Mutating a minibinder against a bacterial RusA endonuclease

The binder covers a mostly helical surface of a bacterial RusA family crossover junction endodeoxyribonuclease. Toward one end of this surface, a tryptophan, a valine and an isoleucine form a hydrophobic patch. Much of the rest is charged, with acidic side chains running along the helix.

Target sequence: MIELPITPVPKPRMTRADRWKQRECVIRYWEFKDNIRSEFHDNNYTFPVPAHVIFLMPIPQSWSQKKQQKMLGQPHLQRPDKDNLEKAILDALFEEDSHVWDGRVSKFWSRTGKILIKEITPCCYIFD

Starting binder, 93 residues: GLRELYLEHLRLGLEGKADPEAFKAFAREFFEKEGVRFADEEARERVASELFKRFLRQAELYKEEIKRFSEEEQEELFVRFLRRALKRILRRQ

Folding the sequences together gives this model.
């Protein structure tokens, strides 16, 4: 199982919204991709296909201790969307990702930002 | 000043025109700015060479995307990358 000590970052949307806000998002995304590639290279990781990619989203420190304790380990039911998070990591690793034909994506609240990647059994489809 | 130097080396790397010896000279300026000291010239050159290899690898992946940023953003991304790469190199030493 691959463990990346990297806070998940989604691929930013191309909009005409506030340009300084857009710049910060794009910089975070660039740094995220850089960190992902560095971890894979330094540890000789290979992205498994199919994989279960688990995004551990850091609990905001601004929440009360009661809320932090309640939400720890629960499904992350907010933005960023899991498909945008998956796209970000695949974009970091691959120029083209059509070989990634199967997998699972989950996101949870956690004390620290991490990404877990484990190989899973391919989905079984029975043809008549 | 230093910003123009960073942008020049970033551009050379993105265009596949970066020279290892020129980069080592640039790295000396970067190390001085960051307050990093080495036991001798050989140690400094070894770290500068590894930093160069890591930079070329990242430049290859992101060369088209990074060109869409302003010069200020490109400098910021490059400096932050150099700091992260240096930290990784020194941790492994």
């Amino acid at each position: 199982m691959i463990e990346l000590p990297i806070t998940p970052v989604p691929k930013p949307r191309m909009t005409r919204a506030d340009r300084w806000k857009q710049r910060e998002c794009v910089i975070r995304y660039w740094e995220f991709k850089d960190n992902i590639r560095s971890e894979f290279h330094d540890n000789n990781y290979t992205f498994p296909v199919p994989a279960h990619v688990i995004f551990l989203m850091p609990i905001p420190q601004s929440w009360s201790q009661k809320k932090q304790q309640k939400m720890l380990g629960q499904p992350h039911l907010q933005r960023p969307d899991k498909d945008n998070l998956e796209k970000a990591i695949l974009d970091a690793l691959f120029e083209e990702d059509s070989h990634v034909w199967d997998g699972r994506v989950s996101k949870f609240w956690s004390r620290t930002g991490k990404i877990l990647i484990k190989e899973i059994t391919p989905c079984c489809y029975i043809f008549d | 000043g230093l910003r123009e130097l960073y942008l020049e080396h970033l551009r050379l790397g993105l265009e596949g025109k970066a020279d290892p010896e020129a980069f080592k000279a640039f790295a000396r300026e970067f190390f001085e700015k960051e307050g990093v000291r080495f036991a001798d010239e050989e140690a400094r050159e070894r770290v500068a060479s590894e930093l160069f290899k890591r930079f070329l690898r990242q430049a290859e992946l992101y060369k088209e995307e990074i060109k869409r940023f302003s010069e200020e953003e490109q400098e910021e991304l490059f400096v932050r990358f150099l700091r992260r790469a240096l930290k990784r190199i020194l941790r492994r030493q």

Every structure and binding outcome here is computed, and none is measured.

The binder starts with helices 3 and 4 against the target. Its Y62, E65, I66 and L77 surround target W30, while its R54, R80, R84, R88 and R92 pair with target acids. Each variant is made from the baseline, the best design so far, and compared with it.

Once F69W/L77M/F81L is in the sequence, affinity is predicted to be far lower. In the baseline, loop residue F69 rests on target V26, and on helix 4, L77 meets target I27 and W30 while F81 meets D34. The variant has no reliable docked arrangement, so the loss cannot be traced to any one mutation.

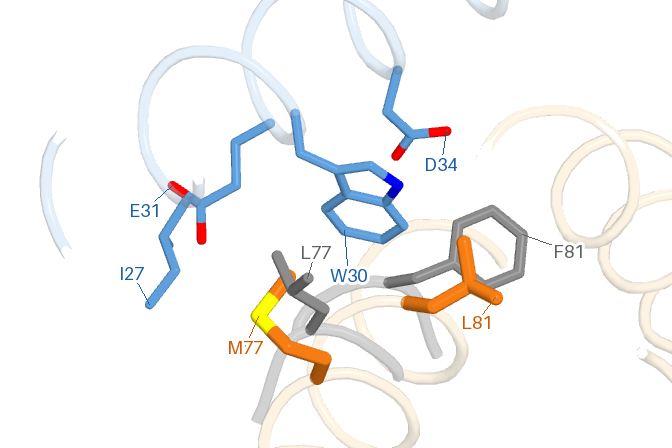
L77M and F81L near target I27, W30, E31 and D34, with old side chains gray, new ones orange and target residues blue. These views use one predicted model apiece and draw its polar contacts as dashes; only those that persist from model to model count as bonds in the text.

With L77A, the binder likely ranks below the baseline. Alanine removes most of the side chain that lies against target I27 and W30, and the binder's placement becomes uncertain. A methyl group is probably too small to cover this hydrophobic patch.

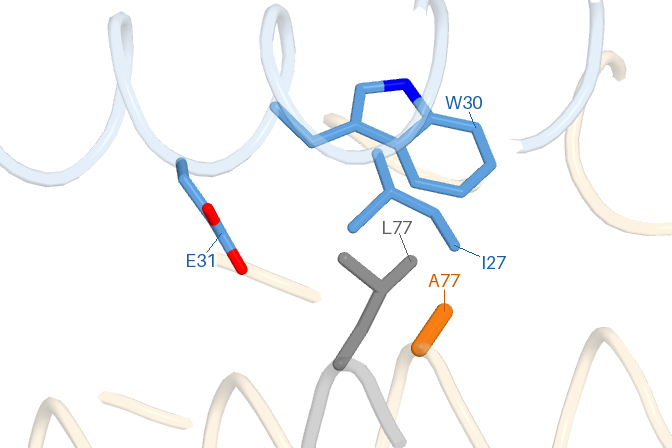
L77A beside target I27, W30 and E31.

For the L61F variant, predicted affinity improves. Leucine at this helix 3 position touches target R37; phenylalanine keeps that contact and also reaches A92, although binder E73 stops packing against target R23. A broad, flat ring plausibly suits the arginine side chain and the nonpolar surface beyond it. L61F enters the baseline.

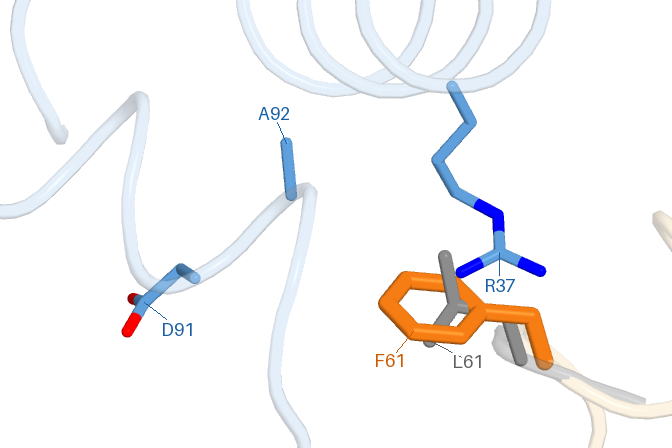
L61F with target R37, D91 and A92.

Where E64R is made, the binder's modelled affinity climbs. The glutamate on helix 3 has no stable partner, whereas arginine forms a salt bridge with target E95. Binder Y62 also gains packing and a hydrogen bond with target D34 while leaving target K33, and F61 loses target A92. The new charge pair may explain the gain, though the shift at Y62 could contribute. E64R is carried forward.

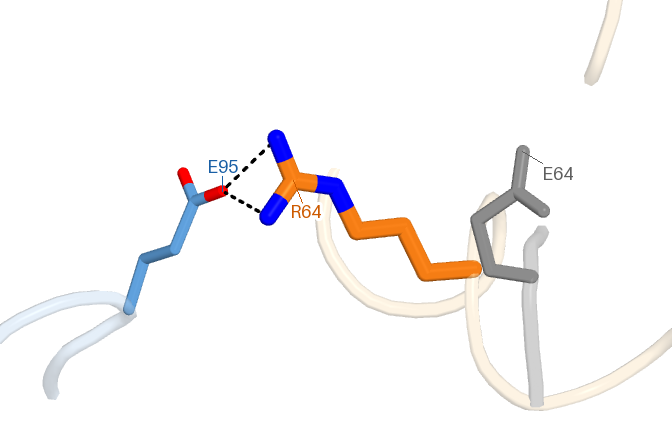
E64R and target E95.

Checked in silico, binder mutations K33E/Q58E/E71K look like a wash. Positions 33, on helix 2, and 71, on helix 4, make no lasting target contact before or after. On helix 3, Q58 hydrogen bonds to target D34; glutamate instead pairs with target R37 while sitting close to the negative D34. Attraction and repulsion may cancel. The baseline stays as it is.

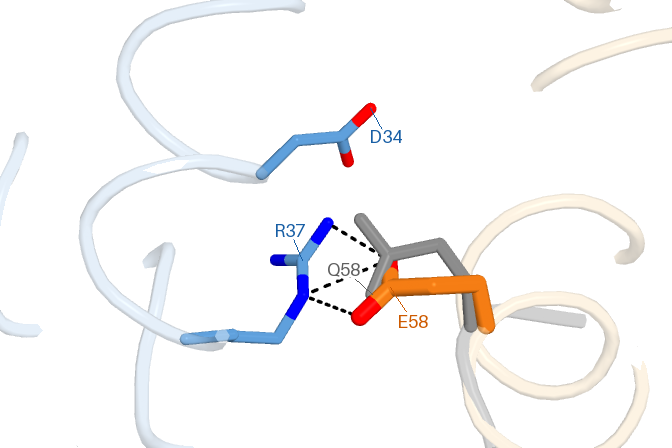
Q58E with target D34 and R37.

Once F69Q is in the sequence, affinity is expected to be lower. The loop phenylalanine covers target V26 and W30 in this baseline, and glutamine only grazes them. New contacts from binder E72 to target R23 and from E76 to target I27 apparently cannot replace that hydrophobic cover.

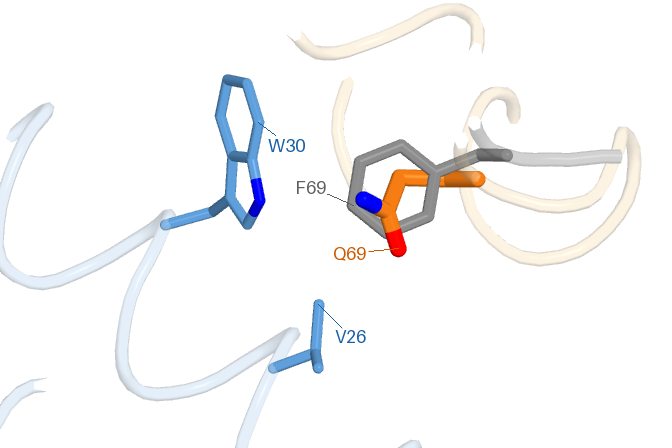
F69Q beside target V26 and W30.

With R84M, the binder likely ranks alongside the baseline. This helix 4 arginine forms salt bridges with target E31 and D34, while methionine lies against D34 and S38. Neighbouring binder residues R80, F81 and R88 gain packing, which may offset the lost charge pairs. The mutation is not kept.

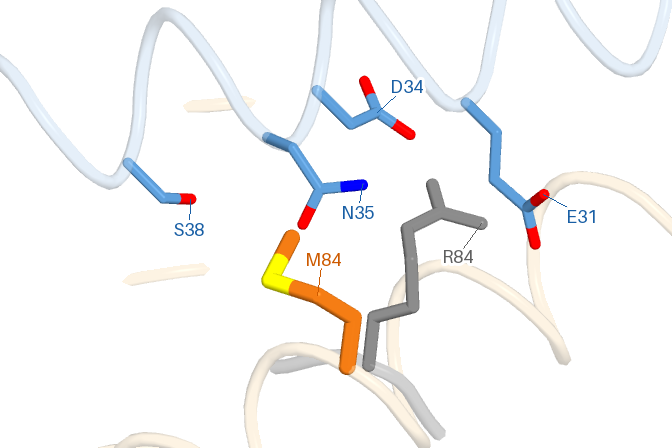
R84M among target E31, D34, N35 and S38.

For the L77M variant, computed affinity declines. Methionine touches target I27 and W30 just as leucine does, and binder R68 adds a backbone hydrogen bond to target R19, so the contacts do not explain the decline. Taken with L77A, it suggests that both the bulk and the branched shape of leucine matter.

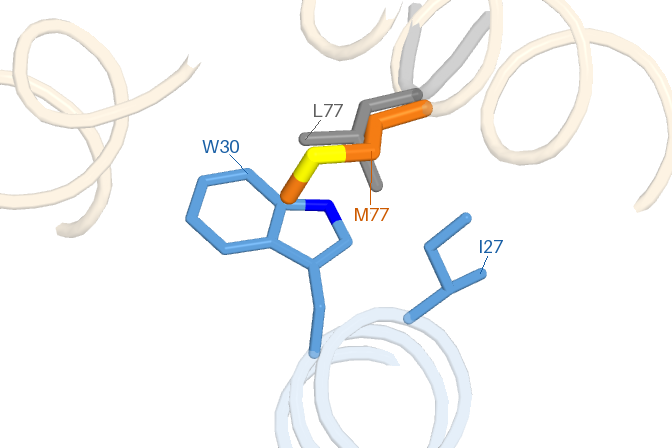
L77M against target I27 and W30.

Where F61I is made, predicted affinity falls sharply. Isoleucine still touches target R37, but binder Y62 loses its hold on target D34, and I66 comes off target W30. Replacing the ring with a shorter, beta-branched side chain may change how helix 3 sits, spreading the cost to its neighbours.

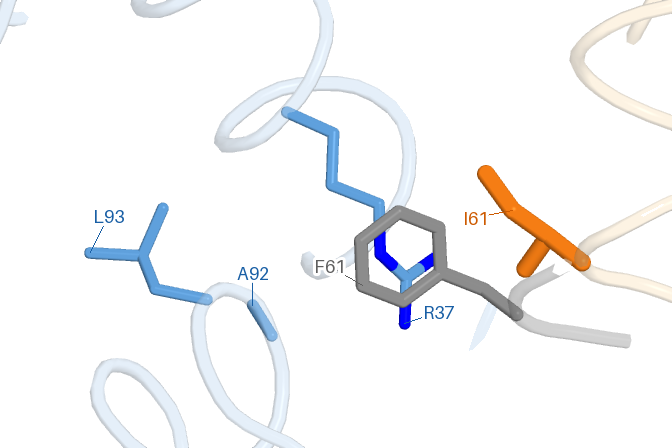
F61I with target R37, A92 and L93.

Checked in silico, R92S looks like a downgrade. Near the end of helix 4, arginine reaches target D42, whereas serine makes no persistent contact. A long, positive side chain seems to suit this acidic edge of the site.

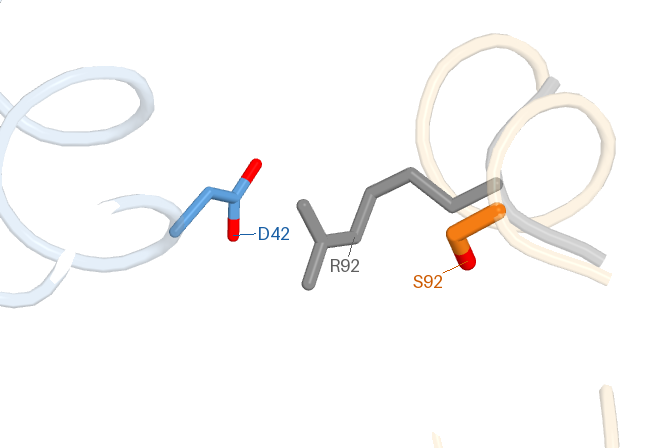
R92S and target D42.

Once Y62F/R64K/I66L is in helix 3, affinity is predicted to be lower. Lysine keeps the salt bridge to target E95, and leucine stays on target W30. Phenylalanine also stays on W30 but lacks tyrosine's hydrogen bonds to W30 and D34, and binder F69 loses its W30 contact. The missing hydroxyl is a reasonable suspect, though this variant does not isolate it.

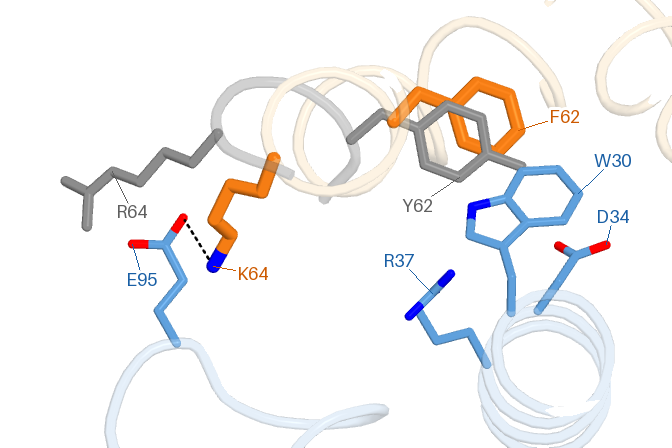
Y62F and R64K with target W30, D34, R37 and E95.

With R57Q, the binder likely ranks below the baseline. Both side chains at this helix 3 position touch target H41 and hydrogen bond to it. The contacts leave the difference unexplained.

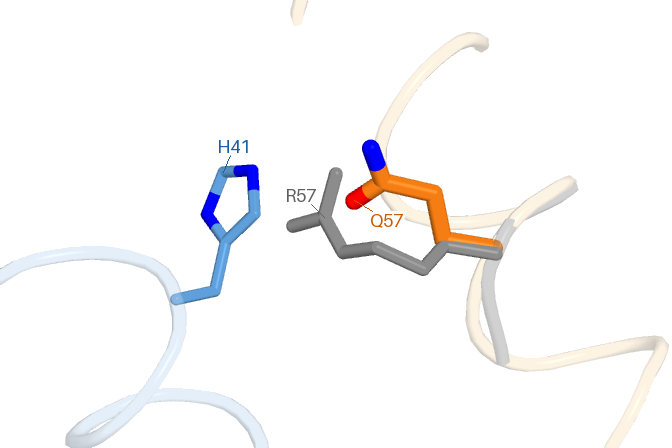
R57Q beside target H41.

For the R57N/Q58W/R64E variant, modelled affinity improves. Asparagine gives up target H41 and only brushes R37, and the return to glutamate at 64 removes the bridge to target E95. Tryptophan at 58 keeps a hydrogen bond to target D34 and adds packing against W30. Binder F61 spreads onto target A92, L93 and F94, while Y62 loses its packing on D34. An indole offers both a hydrogen bond donor and a large nonpolar face, so better packing may outweigh the lost polar contacts, but the credit belongs to the set. All three mutations enter the baseline.

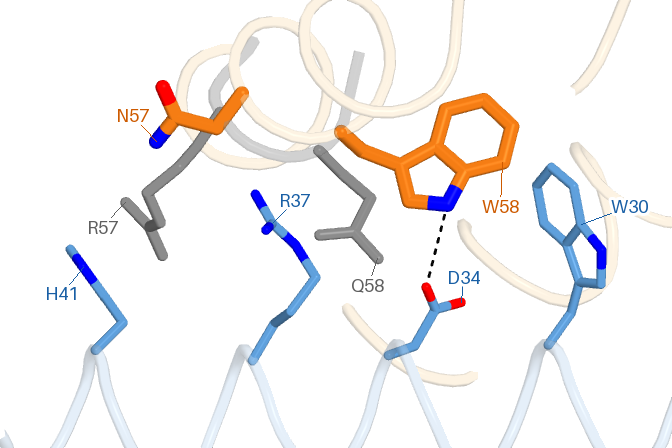
Q58W and R57N with target W30, D34, R37 and H41.

Where E73Q/E76K/F81S is made in helix 4, computed affinity drops steeply. Positions 73 and 81 are in only marginal contact before and after. Lysine at 76 breaks the salt bridge to target R23, and binder F61 withdraws from target A92, L93 and F94. The charge reversal could be responsible, as could weaker support within the binder once the F81 ring is gone.

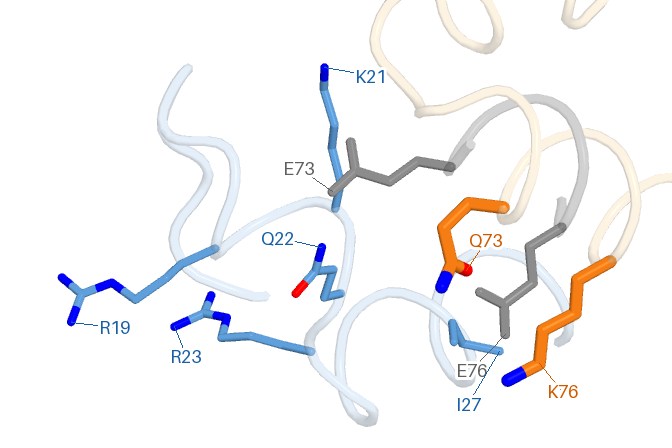
E76K and E73Q near target R19, K21, Q22, R23 and I27.

Checked in silico, W58D looks like a major downgrade. Tryptophan lies on target W30 and hydrogen bonds to D34; with aspartate, no dependable complex emerges. Aspartate lacks both the ring and the donor, and would put a negative charge near D34. The glutamate tolerated here earlier replaces only a glutamine, and its greater length may help it reach target R37.

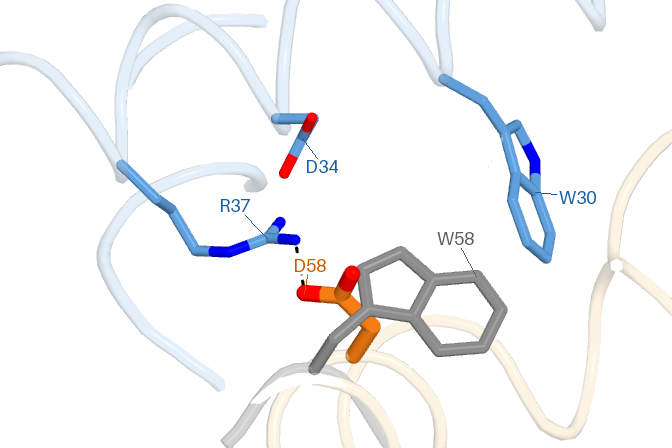
W58D with target W30, D34 and R37.

Once R84M is in the current baseline, affinity is expected to be unchanged. Methionine again settles against target D34 and S38, giving up the D34 salt bridge and the E31 contact, and binder Y62 loses its hydrogen bond to D34. Positive charge at 84 appears dispensable in both backgrounds, and that Y62 bond may not be essential either. Arginine stays.

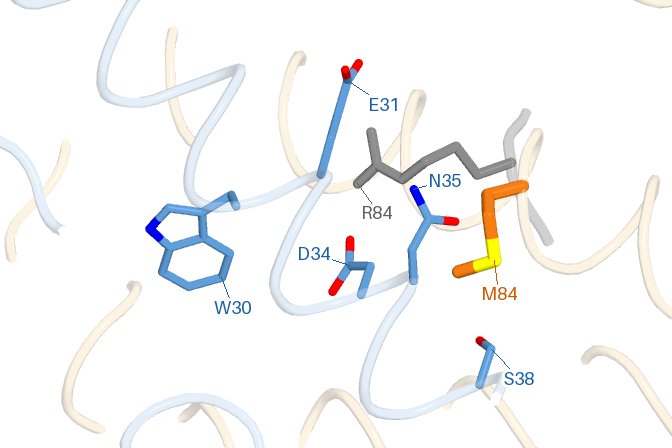
R84M among target W30, E31, D34, N35 and S38.

With Y62M/E65R/R88Q, the binder likely ranks far below the baseline. Beforehand, Y62 contacts target W30, K33, D34 and R37, E65 pairs with target K33, and R88 bridges to target E39 and D42. The variant cannot be placed with confidence. Losing an aromatic ring along with charge pairs on both helices may be too much, but the individual costs are unknown.

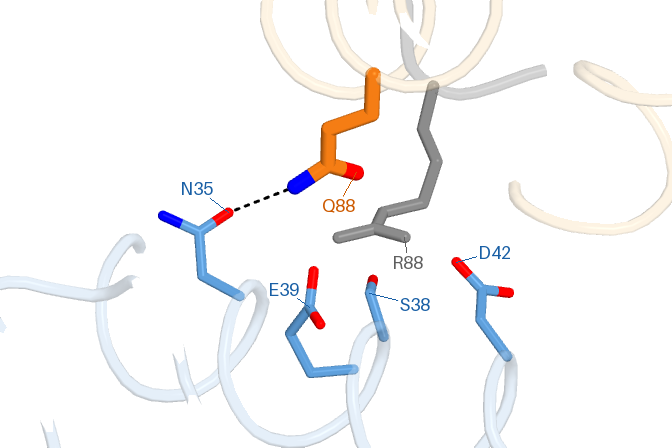
R88Q near target N35, S38, E39 and D42.

For the E65R/E76L/R84W variant, predicted affinity declines greatly. The original side chains form salt bridges with target K33, R23 and D34, respectively. None of the replacements can make the same pairing, and the binding geometry becomes uncertain. E65R, shared with the previous variant, would set a positive charge by target K33, but it is not tested alone.

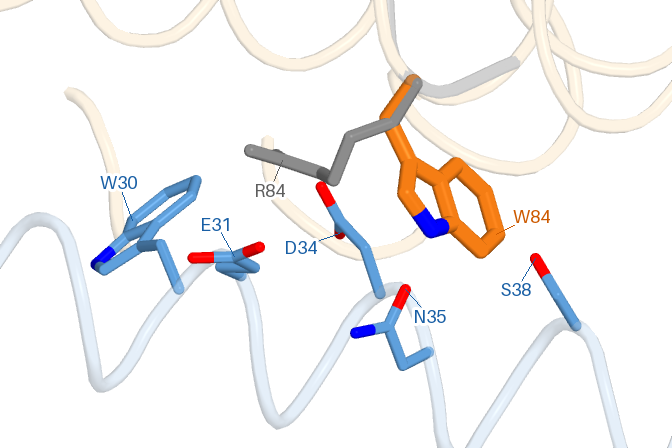
R84W, with the variant laid onto the earlier design's pose, near target W30, E31, D34, N35 and S38.

Where E73L is made, the binder's modelled affinity is preserved. The glutamate, early in helix 4, only skims target R19, while leucine leans on R23. Binder E65, E72 and L77 gain contacts with target W30, R23 and I27, respectively. These additions bring no clear benefit, and the mutation is not kept.

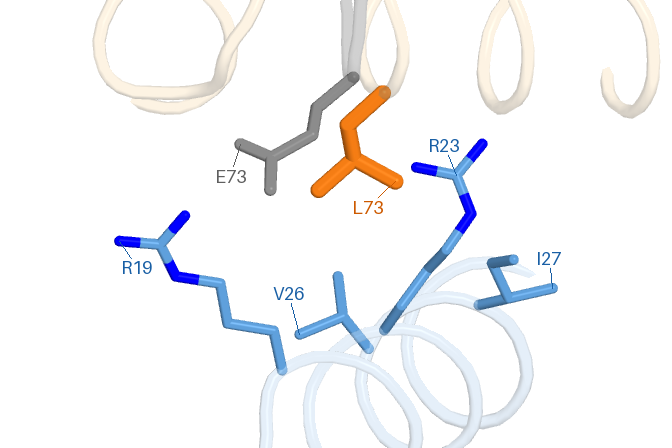
E73L with target R19, R23, V26 and I27.

The best design overall is the last baseline, which carries R57N/Q58W/L61F, with position 64 back at its original glutamate. It is predicted to bind far better than the start, and its interface is modelled with confidence.

Final binder: GLRELYLEHLRLGLEGKADPEAFKAFAREFFEKEGVRFADEEARERVASELFKRFLNWAEFYKEEIKRFSEEEQEELFVRFLRRALKRILRRQ

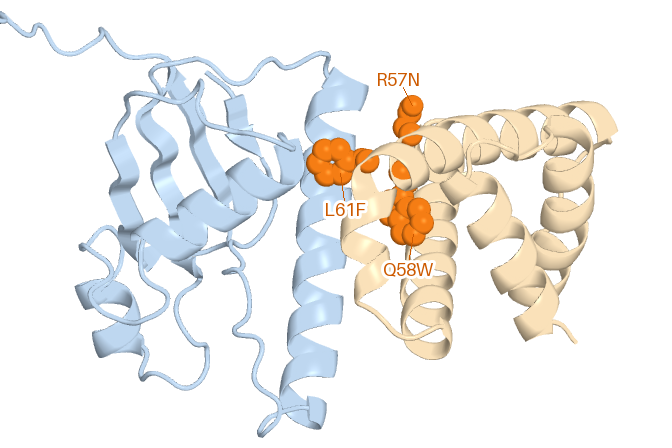
The final complex, with the target pale blue, the binder pale orange and side chains that differ from the start as orange spheres.

The predictions favor a binder that surrounds target W30 with aromatic and hydrophobic side chains. Tryptophan at binder position 58 and tyrosine at 62 pack there while hydrogen bonding to target D34, joined by isoleucine at 66, phenylalanine at 69 and leucine at 77. Phenylalanine at 61 extends the interface over target R37 and the stretch from A92 to E95.

Around that core, the predictions favor complementary charges: binder glutamates at 65 and 76 facing target K33 and R23, and binder arginines at 54, 88 and 92 by the acidic end around target D42. Of these, only R92 is tested alone. Arginines at 57 and 64 help in an earlier background but are absent from the best design, and positions 73 and 84 tolerate leucine and methionine, respectively. The changes to avoid, by these predictions, are aspartate at 58, isoleucine at 61, glutamine at 69, alanine or methionine at 77, serine at 92, and combinations that reverse the charge at 65 or 76.